Minibinder mutations against 1-acyl-sn-glycerol-3-phosphate acyltransferase

The target is 1-acyl-sn-glycerol-3-phosphate acyltransferase from Algiphilus sp.

Target sequence: MELPAMDHDSLGEAVPRRGNRFTRGLGRLILALLGWRMVGAIPDRAKMVVIGAPHTSNLDALVALGTALSLQVRIKVMVKASVFRGPFDRLFRWLGGLPIERAAAGGMVDQCIHAFGAHNQLLLGIAPEGTRSAPAQWKRGYYHVASGAGVPILPVVLDYERRRVCFMPLIEPSGDYEKDWPAIIGSFDTAFPRHPERLSAPLCEHLGWPYRGRGAPP

Starting minibinder: MSPYERYAEAKRKAIEAGSPEADDYDDLYGDEDDEDDPDHPYRIFVQLIMALAGFAAGNPAALIDFLAND

The predicted pose of the binder on its target:
Amino acid sequence: MELPAMDHDSLGEAVPRRGNRFTRGLGRLILALLGWRMVGAIPDRAKMVVIGAPHTSNLDALVALGTALSLQVRIKVMVKASVFRGPFDRLFRWLGGLPIERAAAGGMVDQCIHAFGAHNQLLLGIAPEGTRSAPAQWKRGYYHVASGAGVPILPVVLDYERRRVCFMPLIEPSGDYEKDWPAIIGSFDTAFPRHPERLSAPLCEHLGWPYRGRGAPP
Amino acid sequence: MSPYERYAEAKRKAIEAGSPEADDYDDLYGDEDDEDDPDHPYRIFVQLIMALAGFAAGNPAALIDFLAND
Repeated sequence: MELPAMDHDSLGEAVPRRGNRFTRGLGRLILALLGWRMVGAIPDRAKMVVIGAPHTSNLDALVALGTALSLQVRIKVMVKASVFRGPFDRLFRWLGGLPIERAAAGGMVDQCIHAFGAHNQLLLGIAPEGTRSAPAQWKRGYYHVASGAGVPILPVVLDYERRRVCFMPLIEPSGDYEKDWPAIIGSFDTAFPRHPERLSAPLCEHLGWPYRGRGAPP
Repeated sequence: MSPYERYAEAKRKAIEAGSPEADDYDDLYGDEDDEDDPDHPYRIFVQLIMALAGFAAGNPAALIDFLAND
């Protein structure tokens, strides 16, 4: 792996931050217990769409949380608005939950684009696969969010073979998905899923793995 | 022309043409933002946070189940 090791000190001032040395320590403990390390770089940009793949396991989420805490990076995810009515409202928001309404006028992509306009800093995390259950294709909404908001895409790769979270070079959307796709999928050369049987078809094709999603139950 | 204006124009044109690609402009997680889909990304985020909260309160069962039930 040619990518440099990362820590919280390698991030610039534009990158939104969260937490303190104690929550950073918790993040480092999580990654240490799992045997994971972070490599690459997060460029000094205030606004990005962060796409994480492959997503095949619940463990992916814990690795992602440990990574975000270790770097003290404030990443947001869109979450169904009803989730924020319980007693854990503040915790969900602190950890990056942003409410979204599927039925709202304009749709979910427009809501995400609007969020970029409403914040001075925003890293919006999206799982382009849409599910961890071997989807036949990636959803394209993440691309339209990035393109419509005029922000770059930061690919984040999970590599279970080497237990690395890899932050790859930014992709600036041209506005033409088909033109940008080779660079997008090409960022995932080192991807390695925890559960190969759940790997999405685009990653199977890119990595040369058999796709096992057709006919699989949810 | 701004990035949003380009996006909005392309979306409008796809909808007016009846193009299959019109669905892509509203497809962040697909049409099935389904509370019954346990594999949906934001359900997993919520489940993790609830499991961690339970663990912090002295009840590790949800976290153990979350990590074991892949």

All structures and binding effects described here are computed, not measured.

What does Asp39→Ile/Phe45→Leu do to the binder? Prediction: affinity is about the same, so the starting design remains the parent sequence. In the binder's central loop, Ile39 trades a salt bridge to target Arg132 for packing on His55, Ala127, Gly130 and Thr131. In helix 3, Leu45 touches target Leu65, whereas phenylalanine reaches Val77, Val79, Leu95 and Gly97. Gains and losses may cancel.

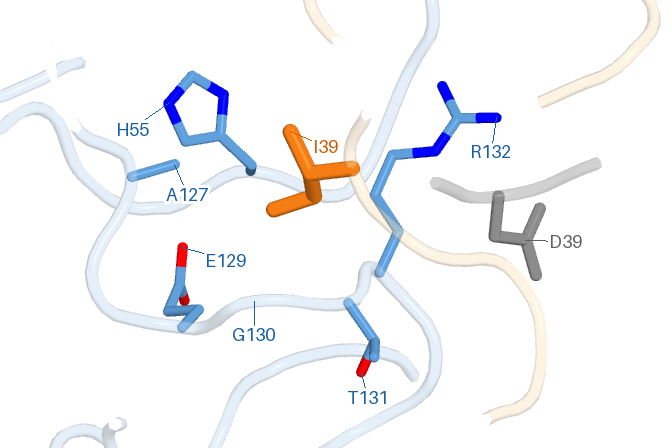
Asp39→Ile near target His55, Thr131 and Arg132, with the old binder overlaid on the new pose, the old side chain gray, the new one orange and target residues blue. Only one of the repeated predictions is pictured each time, with dashes for its possible hydrogen bonds; a bond that most other predictions lack is treated as absent in the text.

How does Leu48→Arg/Ile49→Val fare in helix 3? Prediction: binding weakens, and the pair is dropped. Leu48 rests against target Ala61, Leu62 and Leu65, while arginine keeps only Ala61, hydrogen bonding to its backbone. Val49 retains target Leu91, Phe92 and Leu95. A charge on a hydrophobic patch is the likelier cause, though neither mutation is tested alone.

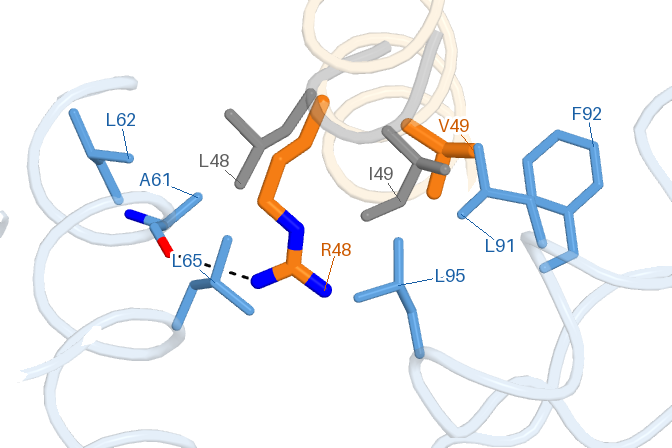
Leu48→Arg/Ile49→Val with target Ala61, Leu62, Leu65, Leu91, Phe92 and Leu95.

What about Glu32→Met/Phe66→Tyr, in the loop and helix 4? Prediction: affinity holds level, and the parent sequence stays. Glu32 only grazes target Arg102, whereas Met32 bonds to it through the backbone and lies against Lys80, Ile100 and Met108. Tyr66 meets target Asn58 as phenylalanine does. The contacts do not explain why the extra packing brings no gain.

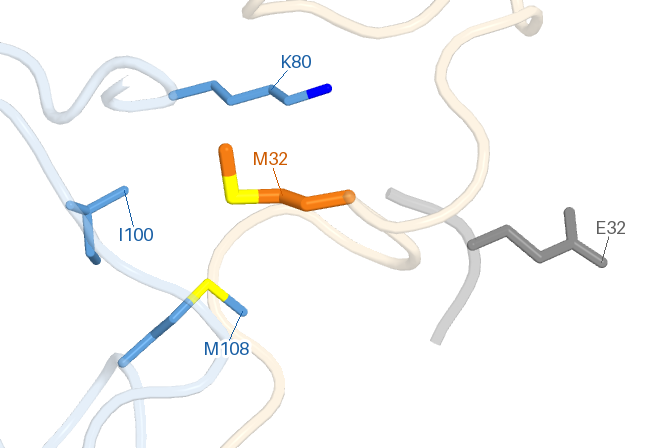
Glu32→Met near target Lys80, Ile100 and Met108, with the old binder overlaid on the new pose.

What follows from Asp26→Trp/Asp33→Glu? Prediction: binding is essentially unchanged, and neither is kept. At the end of helix 2, Trp26 replaces aspartate's hydrogen bond to target Met108 with backbone-to-backbone bonds to Met108 and Val109. Binder Asp27 loses its backbone bond to target Gly141, possibly offsetting this. Loop position 33 has no lasting contact either way.

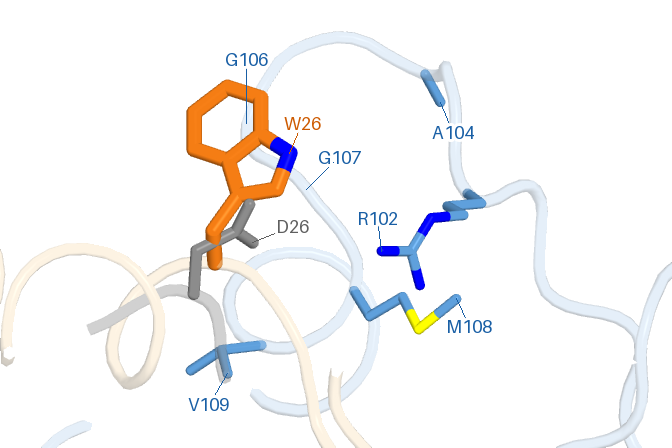
Asp26→Trp beside target Gly106, Gly107, Met108 and Val109.

Where does Asp33→Thr/Asp70→Asn lead? Prediction: affinity decreases, so the parent sequence stands. Position 33 still has no steady partner. The binder's terminal Asp70 forms salt bridges with target Arg132 and Arg194 and hydrogen bonds with Ser57, Asn58 and His195. Asn70 has only packing on target Leu59 and a backbone bond to Arg194, suggesting that this basic site prefers a negative side chain.

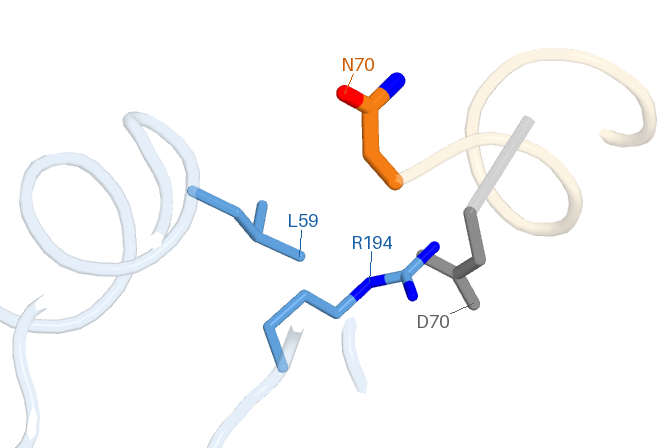
Asp70→Asn near target Leu59 and Arg194, with the old binder overlaid on the new pose.

How does Tyr7→His/Glu35→Asp compare? Prediction: it is roughly equal by the score and is set aside. In helix 1, the smaller His7 gives up packing on target Val109, Asp110 and His144 but preserves the Asp110 hydrogen bond and contact with Ile113 and Gly148. In the loop, Asp35 keeps the salt bridge to target Lys80 and adds Arg102.

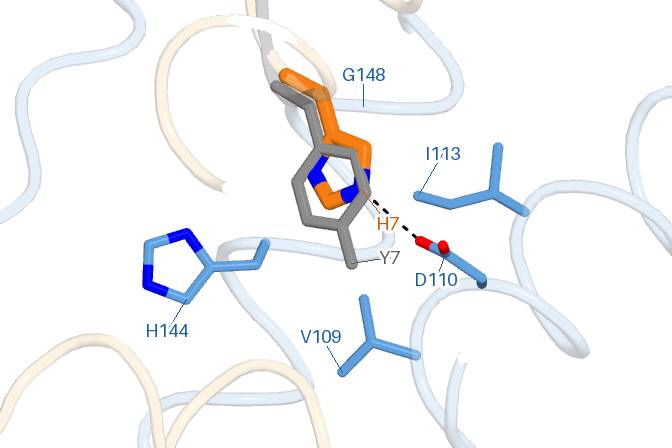
Tyr7→His among target Val109, Asp110, Ile113, His144 and Gly148.

What happens with Glu32→Lys/Val46→Thr? Prediction: affinity hardly moves, and the parent sequence is retained. Lys32 bonds to target Arg102 through its backbone, which may be why reversing the charge matters little. In helix 3, Thr46, similar in shape to valine, loses target Val83 but stays against Phe92.

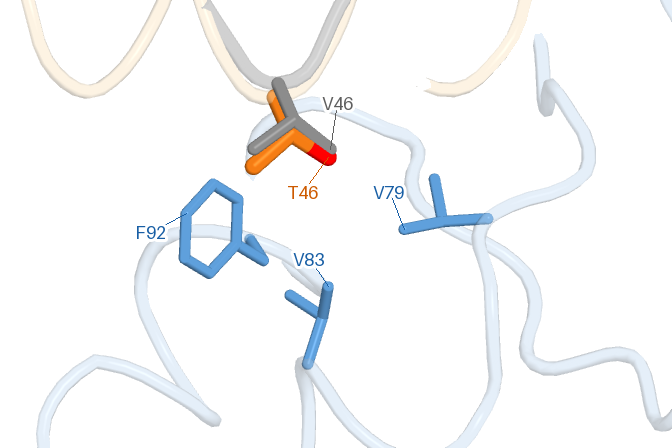
Val46→Thr with target Val79, Val83 and Phe92.

And if the step is Asp39→Tyr/Tyr42→Gln? Prediction: binding is similar, and the pair is not adopted. Tyr39 still leans on target Arg132, but without aspartate's salt bridge or backbone bond. In helix 3, Gln42 covers target Val79 and Lys80 as tyrosine does. Neither the charge at 39 nor the ring at 42 appears essential here.

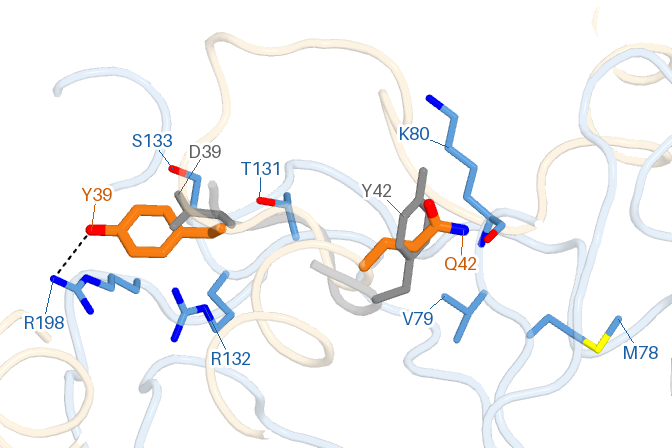
Asp39→Tyr/Tyr42→Gln near target Val79, Lys80, Arg132 and Ser133.

What is the effect of Asp26→Leu/Ile49→Thr? Prediction: affinity is higher, and this becomes the parent sequence. Leu26 pairs its backbone with those of target Met108 and Val109, while Thr49 keeps isoleucine's partners, target Leu91, Phe92 and Leu95. Binder Tyr29 gains packing and a hydrogen bond at target Ala127. The loop may sit better, but the Trp26 variant makes similar bonds without benefit, so the contacts do not fully explain the gain.

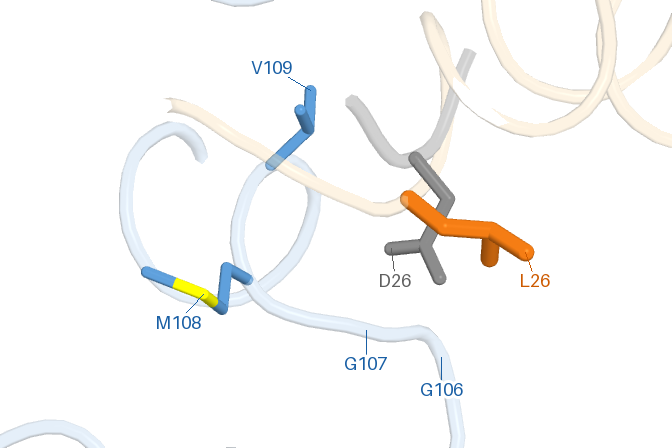
Asp26→Leu beside target Gly106, Gly107, Met108 and Val109.

How does this parent sequence respond to Leu28→Val/Leu48→Phe? Prediction: the pair is expected to enhance affinity, and both are carried forward. In the loop, Val28 keeps target Met108 and exchanges Met78, Cys112 and Gly141 for Ile126. Phe48 holds target Ala61, Leu62 and Leu65, and binder Leu52 now also reaches that Leu65. The larger ring may fill this hydrophobic patch better, though either mutation could be responsible.

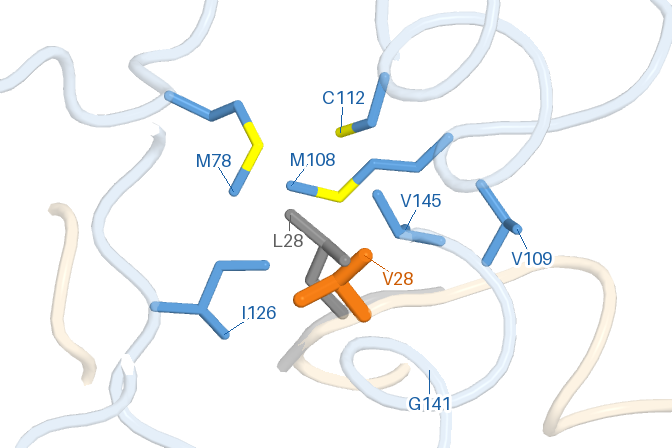
Leu28→Val among target Met78, Met108, Cys112, Ile126 and Gly141.

What comes of Asp31→Lys/Tyr42→Met? Prediction: binding strengthens, giving a new parent sequence. Loop position 31 goes from no steady contact to merely brushing target Arg102. Tyr42, by now against target Val79 and Met108, gives way to a methionine lying along Met78, Val79 and Lys80. A flexible, nonpolar chain plausibly suits this strand, although its effect is not isolated.

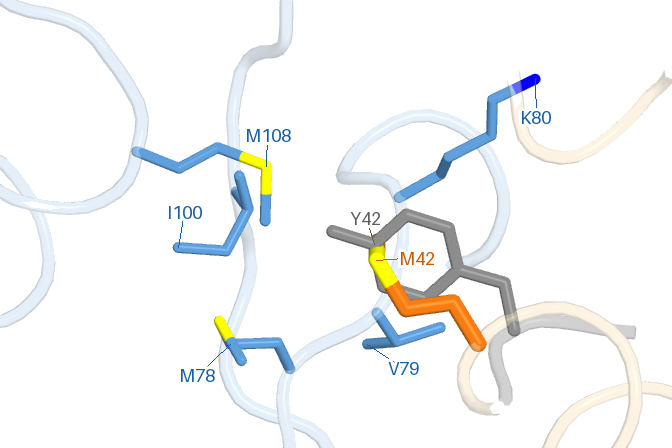
Tyr42→Met with target Met78, Val79, Lys80 and Met108.

What does Ile15→Lys/Glu32→Asp bring? Prediction: affinity is comparable, and neither is kept. Position 15, in helix 1, has no stable target contact before or after. Asp32 loses the backbone bond to target Arg102 and only skims it, again suggesting a tolerant position.

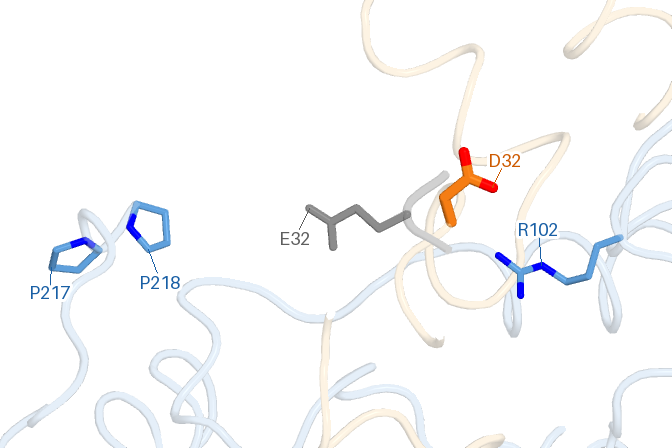
Glu32→Asp near target Arg102, Pro217 and Pro218.

How about Leu26→His/Glu32→Gln? Prediction: there is little change in binding, so the parent sequence stays. His26 preserves the backbone bonds to target Met108 and Val109 and adds contact with Gly107, while Gln32 loses its bond to target Arg102. Quite different side chains can evidently support the backbone pairing at 26.

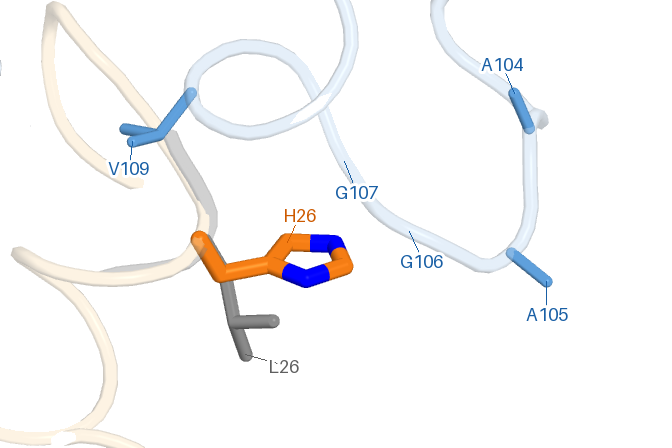
Leu26→His beside target Gly106, Gly107 and Val109.

What results from Tyr29→Arg/Asp39→Gln, both in the loop? Prediction: affinity is far lower, and the pair is rejected. Tyr29 nestles against target Met78, Ile126, Ala127 and Gly130 and hydrogen bonds to the Ala127 backbone. Arginine forfeits all this and brings a positive charge near target Arg102. Gln39 stays bonded to target Arg132 but loses the salt bridges to Arg132 and Arg198. Since earlier variants tolerate an uncharged residue at 39, position 29 probably accounts for most of the loss.

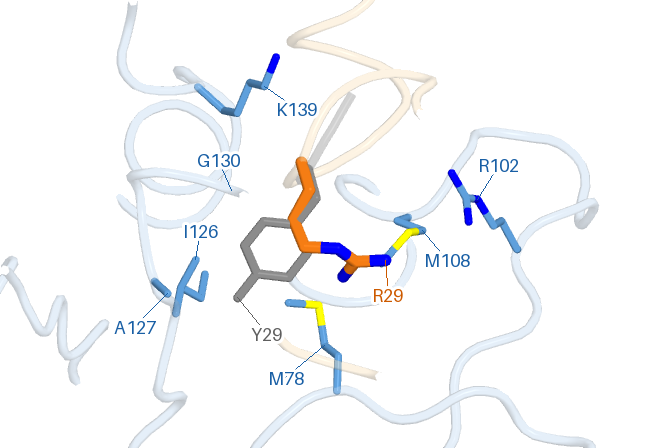
Tyr29→Arg among target Met78, Arg102, Ile126, Ala127 and Gly130.

How does Asp27→Val/Phe48→Val turn out? Prediction: it is expected to reduce affinity and is discarded. Loop position 27 makes only glancing contact with target Met108, Val109 and Gly141 in either form. Val48 keeps target Ala61 but loses Leu62 and Leu65, as Arg48 does. Being hydrophobic seems insufficient here without the size to span the patch.

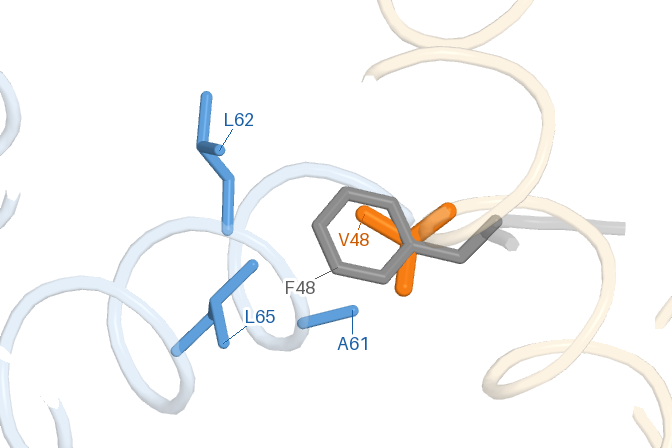
Phe48→Val with target Ala61, Leu62 and Leu65.

The best design overall carries Asp26→Leu/Leu28→Val/Asp31→Lys/Tyr42→Met/Leu48→Phe/Ile49→Thr. It is far superior to the start by the score, and its interface is modelled with confidence.

Final sequence: MSPYERYAEAKRKAIEAGSPEADDYLDVYGKEDDEDDPDHPMRIFVQFTMALAGFAAGNPAALIDFLAND

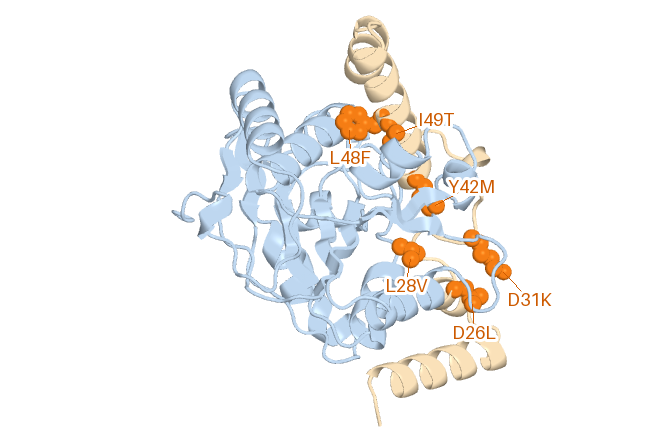
The final complex, with the target pale blue, the binder pale orange and side chains that differ from the start as orange spheres.

What, then, does this target want from a binder? The predictions favor a large hydrophobic side chain at binder position 48, spanning target Ala61, Leu62 and Leu65. They also favor tyrosine at 29, against target Ile126 and Ala127, and aspartate at 70, near target Arg194. The favored combination includes backbone pairing at 26, compact valine at 28 and methionine at 42, with Phe45 and Thr49 against target Phe92 and Leu95. Binder positions 32 and 39 appear more forgiving. Because the mutations come in pairs, each assignment is an inference, but the predictions argue against arginine at 29, a charged or small residue at 48, and removing the side-chain charge at 70.